# Reshaping an antibody against a DUF3052 protein

The target is a DUF3052 domain-containing protein from Streptosporangium: MATKSVAQKLLIKPDTAVWSSDSSYLELIQPLPENVHQADVPDQAATALIFARNADSLRDILSAQEGRLGRPNALWVAYPKANRADINRESLATIMVEHGMRPIGQVSVDDTWSAMRFRTAD

The starting antibody Fv, with each chain numbered sequentially: VH: QVQLVQSGAEVKKPGASVKVSCKASGYNITDAALNWMRQAPGQGLEWMGWIIGNLVIPTYADKFQGRVTFTLDTSISTAYMELSRLRSDDTAVYYCARLSIRHLSLDYWGQGTLVTVSS VL: DVVMTQSPLSLPVTLGQPASISCRSSQSLLNSRKQLQLHWYLQKPGQSPQLLIYLASNRESGVPDRFSGSGSGTDFTLKISRVEAEDVGVYYCMQFIRGRATFGQGTKLEIK

The predicted pose of the binder on its target:
Amino acid sequence: MATKSVAQKLLIKPDTAVWSSDSSYLELIQPLPENVHQADVPDQAATALIFARNADSLRDILSAQEGRLGRPNALWVAYPKANRADINRESLATIMVEHGMRPIGQVSVDDTWSAMRFRTAD
Amino acid sequence: QVQLVQSGAEVKKPGASVKVSCKASGYNITDAALNWMRQAPGQGLEWMGWIIGNLVIPTYADKFQGRVTFTLDTSISTAYMELSRLRSDDTAVYYCARLSIRHLSLDYWGQGTLVTVSS
Amino acid sequence: DVVMTQSPLSLPVTLGQPASISCRSSQSLLNSRKQLQLHWYLQKPGQSPQLLIYLASNRESGVPDRFSGSGSGTDFTLKISRVEAEDVGVYYCMQFIRGRATFGQGTKLEIK
């Protein structure tokens, strides 16, 4: 019985673009589907991945990408598990709500990282 | 059209708990945050916290941390606020209100629920 | 904690005259998206509060144009150009920064 890969859990499809806030973390989601490539900006990607090491870095990423994060089919914020940083399920929701986004899903990436899916408010 | 309809008035003794419901219609209850406020007789509005969906931990005002719990039942579009270890100064009208995620303003309010705590 | 201070707390006004309500915050209400996170509510006698002004200066749908809001950083004003009998009630300012709300004490507007 095959389990879903992390890339499958994140809804990454073959022949699509992925944008990441830090491409060095894309190792965490290998293997990727066939013909997946990286986009330079999130509004050119089917999937956007934000890797949030802490609250300040998340806020900086959200400000830099203002207006571009509603276009991707899937927007994920990966964050450290077990309150290992100042970002967790409560503070993440607060920050994202401040930027007009609401939570719609969650998956585990690995033993260290979780990811929560967000959508812009209509 | 958006509507928030709250449960009816309650009378409680000190030490008891109360659970107030807030039923949403006209929008999907997970598309916005739902806030809870209270207003003691003759007093101003006091914010108690908010909840958005079931995936995150609710935010509670410090004064109520440890005594209040917010929950959602999305299958019936209803939010709940439960306040435990009631005392006479918890007598108030309790309101739910929808937080617009776009503006972070409370754009729709429930009609209020009077909770009276008396021996 | 962000403290919100309203003045005056009691505001008797003659019908047809202007009214002005001040709200001051202990911290800037400007968020990272350059929005002023300050909202005004009116609670008419026996009713739930209703939103009047959002983001300092935007009227909510259905709010008469005699209501206007302004402000910067920490100092905010709600103005009513000509007070009508239906404007009686308690006015609250509210901030919502960093995921936590604070209301002002309220300003009771009455016709004298």
């Amino acid at each position: 019985m095959a389990t879903k890969s992390v890339a499958q859990k994140l809804l990454i499809k073959p022949d699509t673009a992925v944008w990441s806030s830090d491409s060095s973390y894309l190792e965490l989601i290998q293997p990727l589907p066939e013909n997946v490539h990286q986009a330079d900006v999130p509004d050119q990607a089917a999937t956007a991945l934000i890797f949030a090491r802490n609250a300040d870095s998340l806020r900086d990423i959200l400000s830099a990408q203002e207006g571009r994060l509603g276009r991707p089919n899937a927007l994920w914020v990966a964050y450290p598990k077990a309150n290992r940083a100042d970002i967790n399920r409560e503070s993440l929701a607060t920050i994202m709500v401040e930027h007009g986004m609401r939570p719609i899903g969650q998956v585990s990436v690995d033993d260290t990282w979780s990811a929560m899916r967000f959508r812009t408010a209509d | 059209q958006v509507q928030l309809v709250q449960s009816g008035a309650e009378v409680k003794k000190p030490g008891a708990s109360v659970k107030v419901s807030c039923k949403a219609s006209g929008y999907n209850i997970t598309d916005a945050a739902l806030n809870w406020m209270r207003q003691a007789p003759g007093q101003g509005l006091e914010w108690m916290g908010w909840i958005i969906g079931n995936l995150v931990i609710p935010t509670y005002a410090d004064k109520f941390q440890g005594r209040v719990t917010f929950t959602l039942d999305t299958s019936i579009s209803t939010a709940y606020m439960e306040l435990s270890r009631l005392r006479s100064d918890d007598t108030a009208v309790y309101y739910c209100a929808r937080l617009s995620i776009r503006h972070l303003s409370l754009d729709y309010w429930g009609q209020g629920t009077l909770v009276t705590v008396s021996s | 904690d962000v403290v919100m201070t309203q003045s005056p707390l009691s505001l008797p006004v003659t019908l047809g005259q202007p009214a002005s309500i001040s709200c001051r915050s202990s911290q800037s209400l400007l968020n990272s998206r350059k929005q002023l996170q300050l909202h005004w509510y009116l609670q008419k006698p026996g009713q739930s509060p209703q939103l009047l002004i959002y983001l300092a200066s935007n009227r909510e749908s259905g709010v008469p144009d005699r209501f206007s809001g302004s402000g910067s950083g920490t100092d905010f004003t709600l103005k009513i150009s000509r007070v009508e009998a239906e404007d009686v009630g308690v006015y609250y300012c509210m901030q919502f920064i960093r995921g936590r709300a604070t209301f002002g004490q309220g300003t009771k507007l009455e016709i004298k």

All structures and binding effects here are computed rather than measured, so however plausible, they remain predictions.

## Heavy-chain CDR-H2 and its neighbours

Q: What happens with heavy-chain tryptophan 50 to leucine and leucine 55 to asparagine, plus light-chain arginine 33 to leucine?

A: This mutant is predicted to be severely damaging. Originally, heavy-chain Trp50 rests against target Thr94 and Val97, heavy-chain Leu55 covers target Pro103 through Gly105, and light-chain Arg33 hydrogen-bonds to the target's Glu98 backbone. Losing nonpolar surface and that donor may hurt, but no reliable pose emerges to inspect.

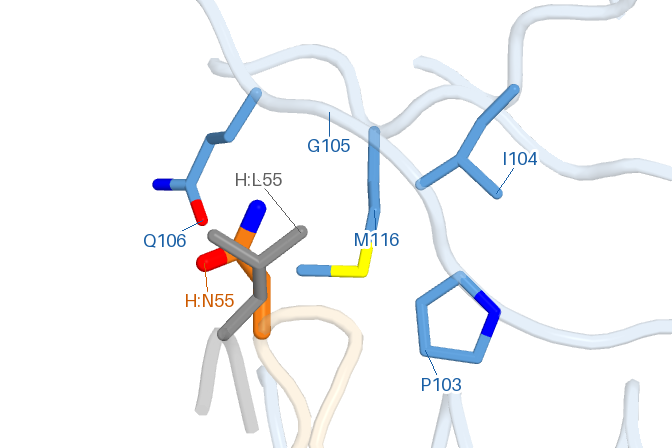
Heavy-chain leucine 55 (gray) to asparagine (orange), overlaid on the earlier pose near target Pro103 and Ile104 (blue). Throughout, dashed lines are the polar contacts of just the one model drawn; the description keeps to bonds found in a majority of the models.

Q: How about heavy-chain isoleucine 52 to tyrosine and isoleucine 57 to threonine, with light-chain arginine 100 to tyrosine?

A: The prediction is strongly damaging. Heavy-chain Tyr52 reaches target Val97 and heavy-chain Thr57 hydrogen-bonds to target Glu90, but heavy-chain Trp50 and Val56 lose target Val97 and Pro103, respectively. The new contacts may not repay the disturbed packing.

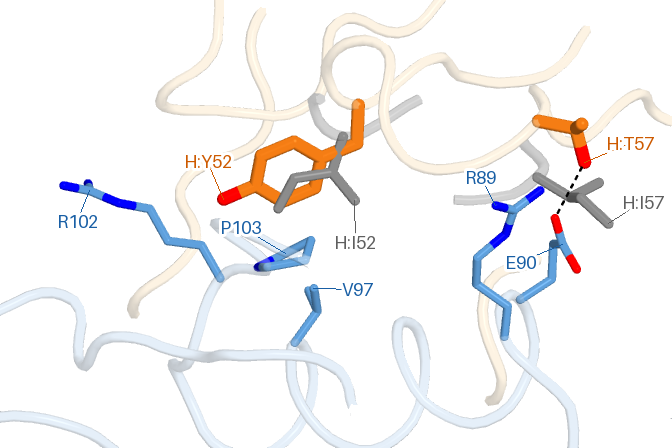
Heavy-chain isoleucine 52 to tyrosine and isoleucine 57 to threonine, with target Glu90, Val97 and Pro103.

Q: What of heavy-chain tryptophan 50 to isoleucine and leucine 104 to lysine, with light-chain arginine 33 to leucine?

A: These substitutions are predicted to be very damaging. Both heavy-chain positions leave target Val97, plausibly exposing a hydrophobic patch. Heavy-chain Lys104 gains a hydrogen bond to the target's Glu98 backbone, while light-chain Leu33 loses one.

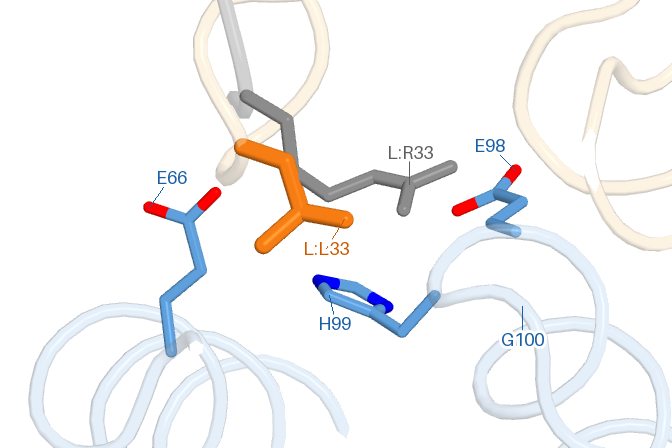
Light-chain arginine 33 to leucine, beside target Glu66, Glu98 and His99.

Q: How do heavy-chain tryptophan 50 to tyrosine and threonine 59 to tyrosine fare with light-chain isoleucine 97 to arginine?

A: Together they are predicted to be damaging. Heavy-chain Tyr50 replaces tryptophan's packing with a hydrogen bond to target Thr94, and the other new side chains only graze the target. The broader indole ring may suit this helix better.

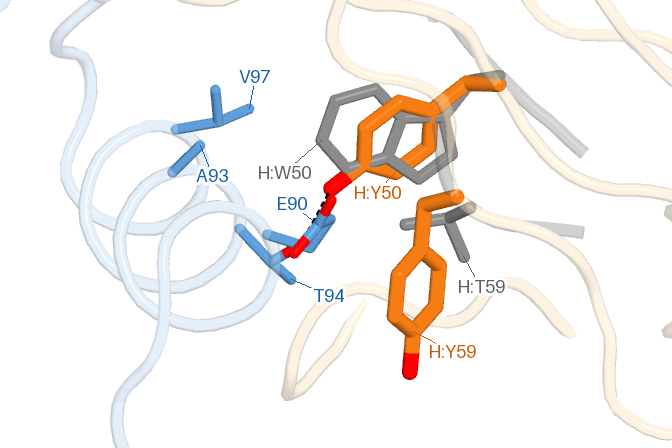
Heavy-chain tryptophan 50 and threonine 59, each changed to tyrosine, near target Thr94 and Val97.

Q: What follows from heavy-chain tryptophan 50 to glutamine and leucine 55 to tyrosine, plus light-chain serine 32 to leucine?

A: A severely damaging effect is predicted. Two heavy-chain packing residues change, and light-chain Ser32 gives up the hydroxyl that bonds to target His99. With no dependable pose, the cause stays open.

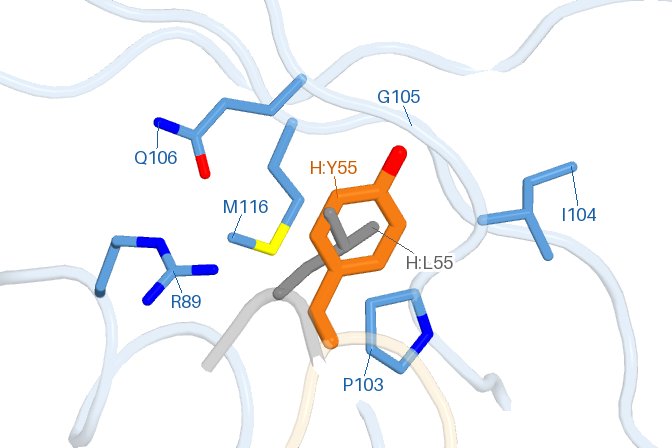
Heavy-chain leucine 55 to tyrosine, near target Pro103, Gly105 and Met116.

## Light-chain CDR-L1 and the surrounding loops

Q: What about just light-chain serine 32 to threonine and arginine 33 to threonine?

A: The pair is predicted to be tolerated, with little change, and is not kept. Light-chain Thr32 preserves the hydrogen bond to target His99. Light-chain Thr33 still touches that histidine but loses target Glu66 and Glu98, perhaps offset by a new bond from the heavy-chain Ile57 backbone to target Glu90.

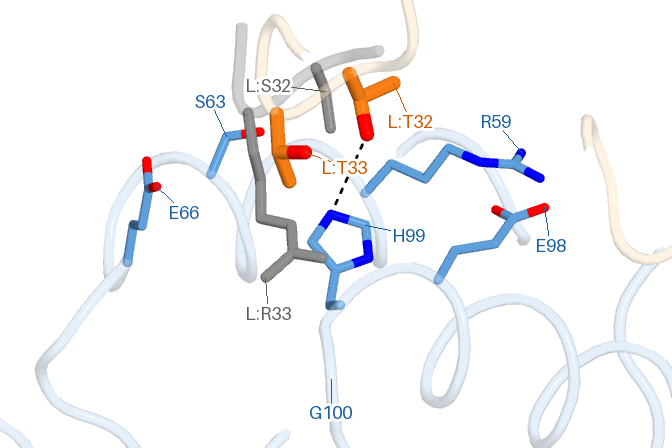
Light-chain serine 32 and arginine 33, each changed to threonine, near target Glu98 and His99.

Q: How does a mutant fare with heavy-chain isoleucine 52 to proline and arginine 102 to glycine, plus light-chain arginine 33 to tyrosine and glycine 99 to valine?

A: It is predicted to be highly damaging. The antibody docks differently: light-chain Tyr33 moves to target Leu11 and Thr47, and light-chain Val99 abandons the backbone bond to target Glu98 to pack around target Arg119. These contacts replace the original arrangement rather than extending it.

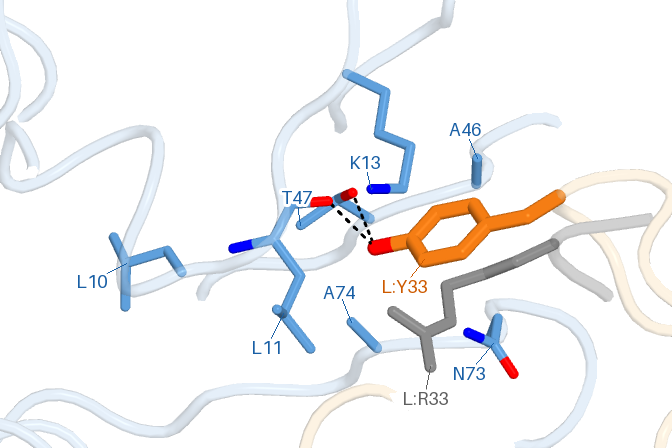
Light-chain arginine 33 to tyrosine, with the old binder overlaid on the new pose near target Leu11, Lys13 and Thr47.

Q: And heavy-chain isoleucine 57 to glutamate, arginine 102 to histidine and leucine 104 to tryptophan, with light-chain arginine 33 to asparagine?

A: This set is predicted to be severely damaging, and its placement is uncertain. Heavy-chain Ile57 originally lies against target Glu90, so repulsion between glutamates is one possible cause.

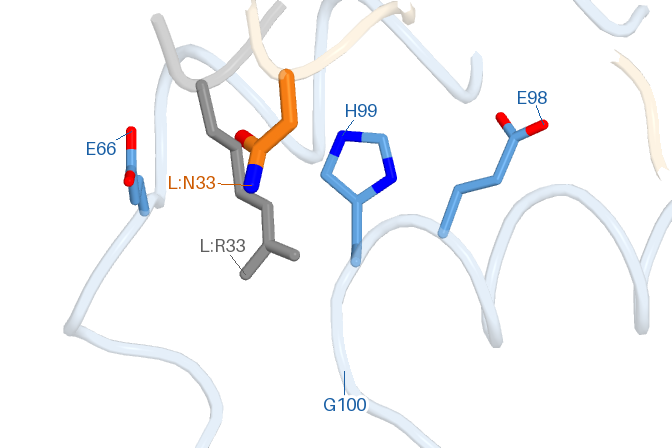
Light-chain arginine 33 to asparagine, near target Glu66, Glu98 and His99.

Q: What do heavy-chain asparagine 54 to glycine and light-chain serine 32 to valine do?

A: They are predicted to be advantageous, giving the best design so far. Light-chain Val32 trades a hydrogen bond for packing against target Glu98 and His99. Heavy-chain Gly54 only brushes target Pro103, but its loop gains contacts with target Ala93 and Met116 while shedding others. Glycine's flexibility may let the loop resettle, though either substitution could be responsible.

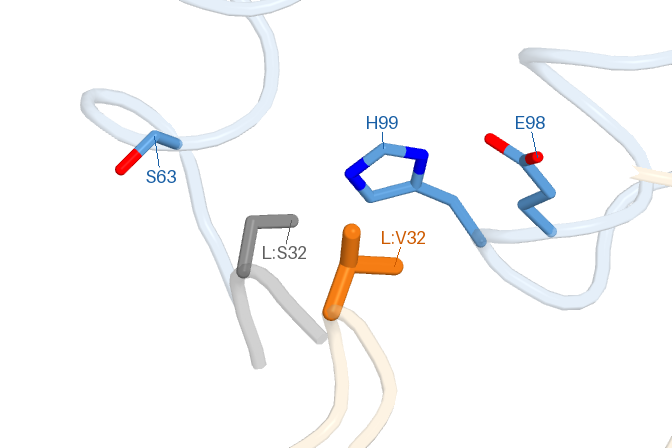
Light-chain serine 32 to valine, beside target Glu98 and His99.

## Around the CDR3 loops

Q: Building on that, what about heavy-chain serine 100 to lysine, with light-chain phenylalanine 96 to leucine and arginine 98 to glutamine?

A: The effect is predicted to be advantageous, and all three carry forward. Heavy-chain Lys100 just reaches target Asp122, possibly adding charge attraction. Light-chain Gln98 keeps its backbone bond to target Glu98, and light-chain Gly99 regains its own. Light-chain position 96 makes no lasting contact before or after.

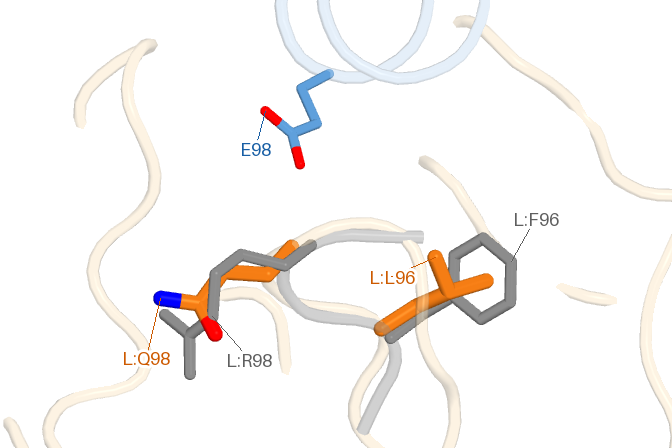
Light-chain arginine 98 to glutamine and phenylalanine 96 to leucine, with target Glu98.

Q: What results from heavy-chain aspartate 31 to glutamate, isoleucine 52 to leucine, isoleucine 101 to tryptophan and arginine 102 to isoleucine?

A: The mutant is predicted to be damaging. Heavy-chain Glu31 lacks the salt bridge to target Arg102, heavy-chain Leu52 loses target Ala93, and heavy-chain Ile102 leaves target Asp122. Heavy-chain Trp101 still covers target Val97, but its bulk apparently cannot compensate.

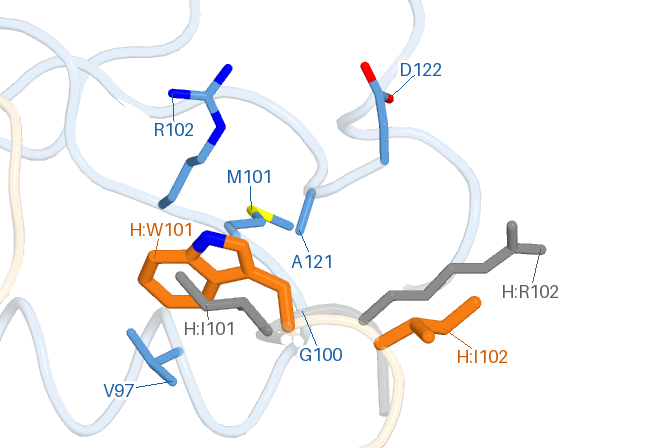
Heavy-chain isoleucine 101 to tryptophan and arginine 102 to isoleucine, near target Val97, Ala121 and Asp122.

Q: How about heavy-chain threonine 30 to asparagine, valine 56 to alanine, arginine 102 to lysine and serine 105 to asparagine?

A: Predicted to be advantageous, this mutant becomes the best design so far. Heavy-chain Lys102 keeps a positive charge against target Asp122, while the other three touch the target faintly or not at all. The contacts do not explain the gain.

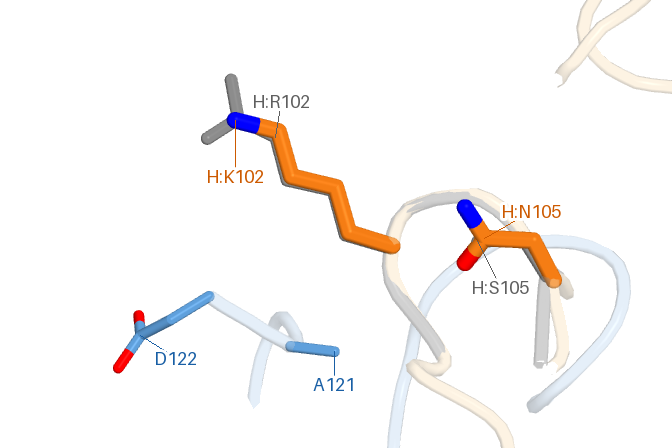
Heavy-chain arginine 102 to lysine and serine 105 to asparagine, with target Ala121 and Asp122.

## Along the target's helix and strand

Q: What happens with heavy-chain tryptophan 50 to phenylalanine and lysine 102 to arginine, plus light-chain valine 32 to methionine and arginine 33 to glycine?

A: The combination is predicted to be damaging. Heavy-chain Phe50 loses target Val97, and both light-chain positions lose target Glu98, while heavy-chain Arg102 keeps target Asp122. Thinner coverage of the helix end is a likely cost.

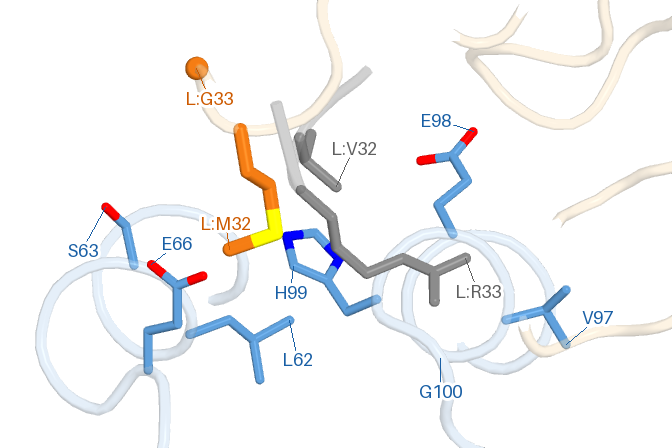
Light-chain valine 32 to methionine and arginine 33 to glycine, near target Glu98 and His99.

Q: What of heavy-chain aspartate 31 to tyrosine and glycine 53 to valine, with light-chain glycine 99 to leucine?

A: Here the prediction is strongly damaging. Heavy-chain Tyr31 cannot form the salt bridge to target Arg102. Light-chain Leu99 gains helix packing but loses its backbone bond to target Glu98. Replacing glycines may also strain the loops.

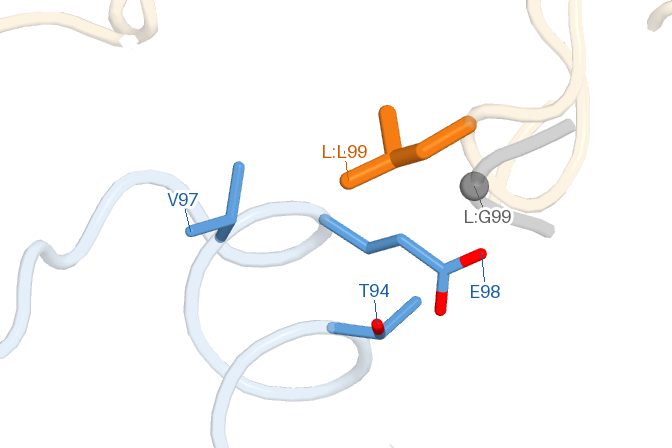
Light-chain glycine 99 to leucine, beside target Thr94, Val97 and Glu98.

Q: How do heavy-chain leucine 55 to valine and light-chain valine 32 to tyrosine fare?

A: They are predicted to be damaging. Heavy-chain Val55 keeps leucine's partners. Light-chain Tyr32 swaps target Glu98 for Glu66 and bonds to the target's His99 backbone, while light-chain Arg33 stops packing against that histidine. Crowding by the ring is possible, but the contacts give no clear cause.

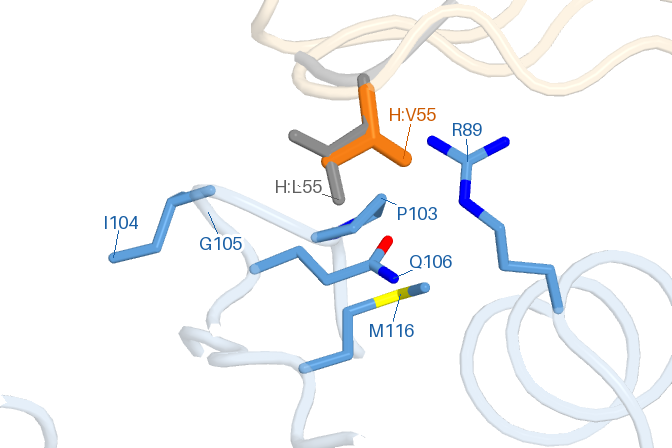
Heavy-chain leucine 55 to valine, near target Pro103, Gly105 and Met116.

Q: And heavy-chain leucine 55 to proline with isoleucine 101 to glycine?

A: A damaging effect is predicted. Heavy-chain Pro55 loses target Gly105 and Met116, while heavy-chain Gly101 leaves target Val97 and only skims Gly100 and Ala121. Both sites probably need more nonpolar bulk.

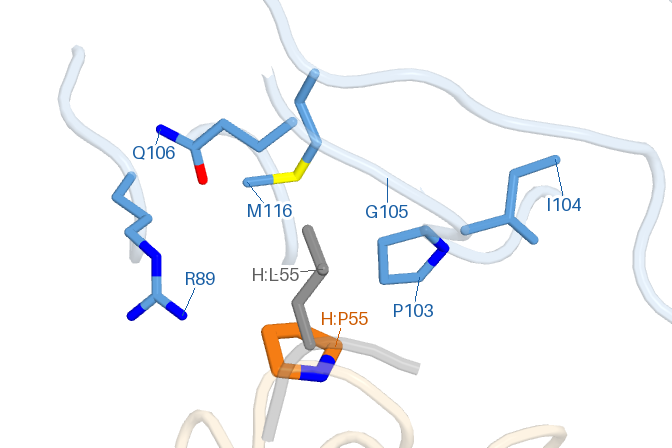
Heavy-chain leucine 55 to proline, near target Pro103, Gly105 and Met116.

Q: What about heavy-chain aspartate 31 to glutamate, with light-chain valine 32 to proline and glutamine 98 to glutamate?

A: These substitutions are predicted to be tolerated, essentially neutral, and are not adopted. Heavy-chain Glu31 keeps the salt bridge to target Arg102 this time, and light-chain Pro32 packs where valine does. Light-chain Glu98 bonds to target Glu98 through its backbone, which may explain why its side chain can vary.

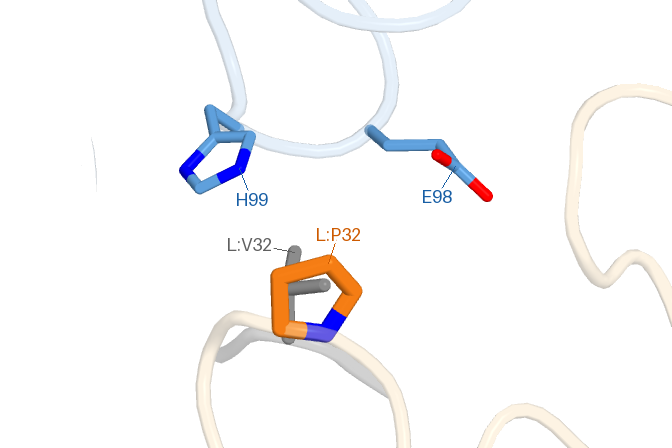
Light-chain valine 32 to proline, beside target Glu98 and His99.

## The whole interface

The best design overall carries heavy-chain Asn30, Gly54, Ala56, Lys100, Lys102 and Asn105, with light-chain Val32, Leu96 and Gln98. It is predicted to be far better than the start, with a confidently modelled interface.

Its sequence: VH: QVQLVQSGAEVKKPGASVKVSCKASGYNINDAALNWMRQAPGQGLEWMGWIIGGLAIPTYADKFQGRVTFTLDTSISTAYMELSRLRSDDTAVYYCARLKIKHLNLDYWGQGTLVTVSS VL: DVVMTQSPLSLPVTLGQPASISCRSSQSLLNVRKQLQLHWYLQKPGQSPQLLIYLASNRESGVPDRFSGSGSGTDFTLKISRVEAEDVGVYYCMQLIQGRATFGQGTKLEIK

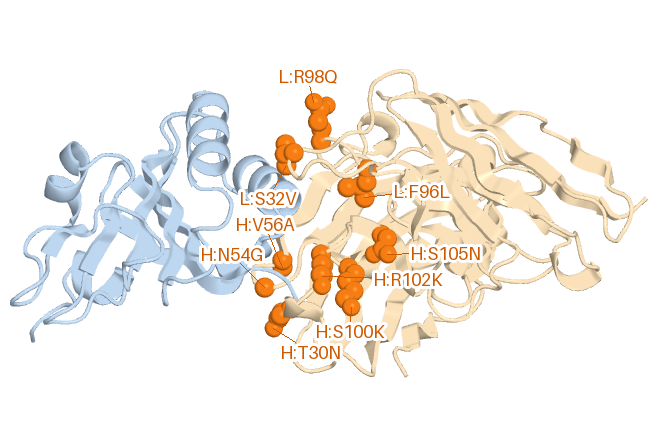
The final complex, with the target pale blue, the binder pale orange and side chains that differ from the start as orange spheres.

Because the substitutions come in groups, preferences at single positions are inferences. The predictions favor a hydrophobic heavy-chain core: Trp50 and Ile101 on target Val97, with aliphatic Ile52, Leu55 and Ile57 across target Ala93, Pro103 and Met116. At the edges they favor complementary charges, with an acid at heavy-chain 31 facing target Arg102 and a base at heavy-chain 102 facing target Asp122.

On the light chain, they favor a compact nonpolar residue at 32 against target Glu98 and His99, and backbone hydrogen bonds from light-chain 98 and Gly99 to target Glu98. Light-chain Arg33 adds a hydrogen bond there, although threonine is tolerated in one pairing.

The predictions argue against replacing heavy-chain Trp50 or Leu55, enlarging light-chain Gly99, or removing either charge pair: every mutant that does so is predicted to be damaging, even when it gains contacts elsewhere.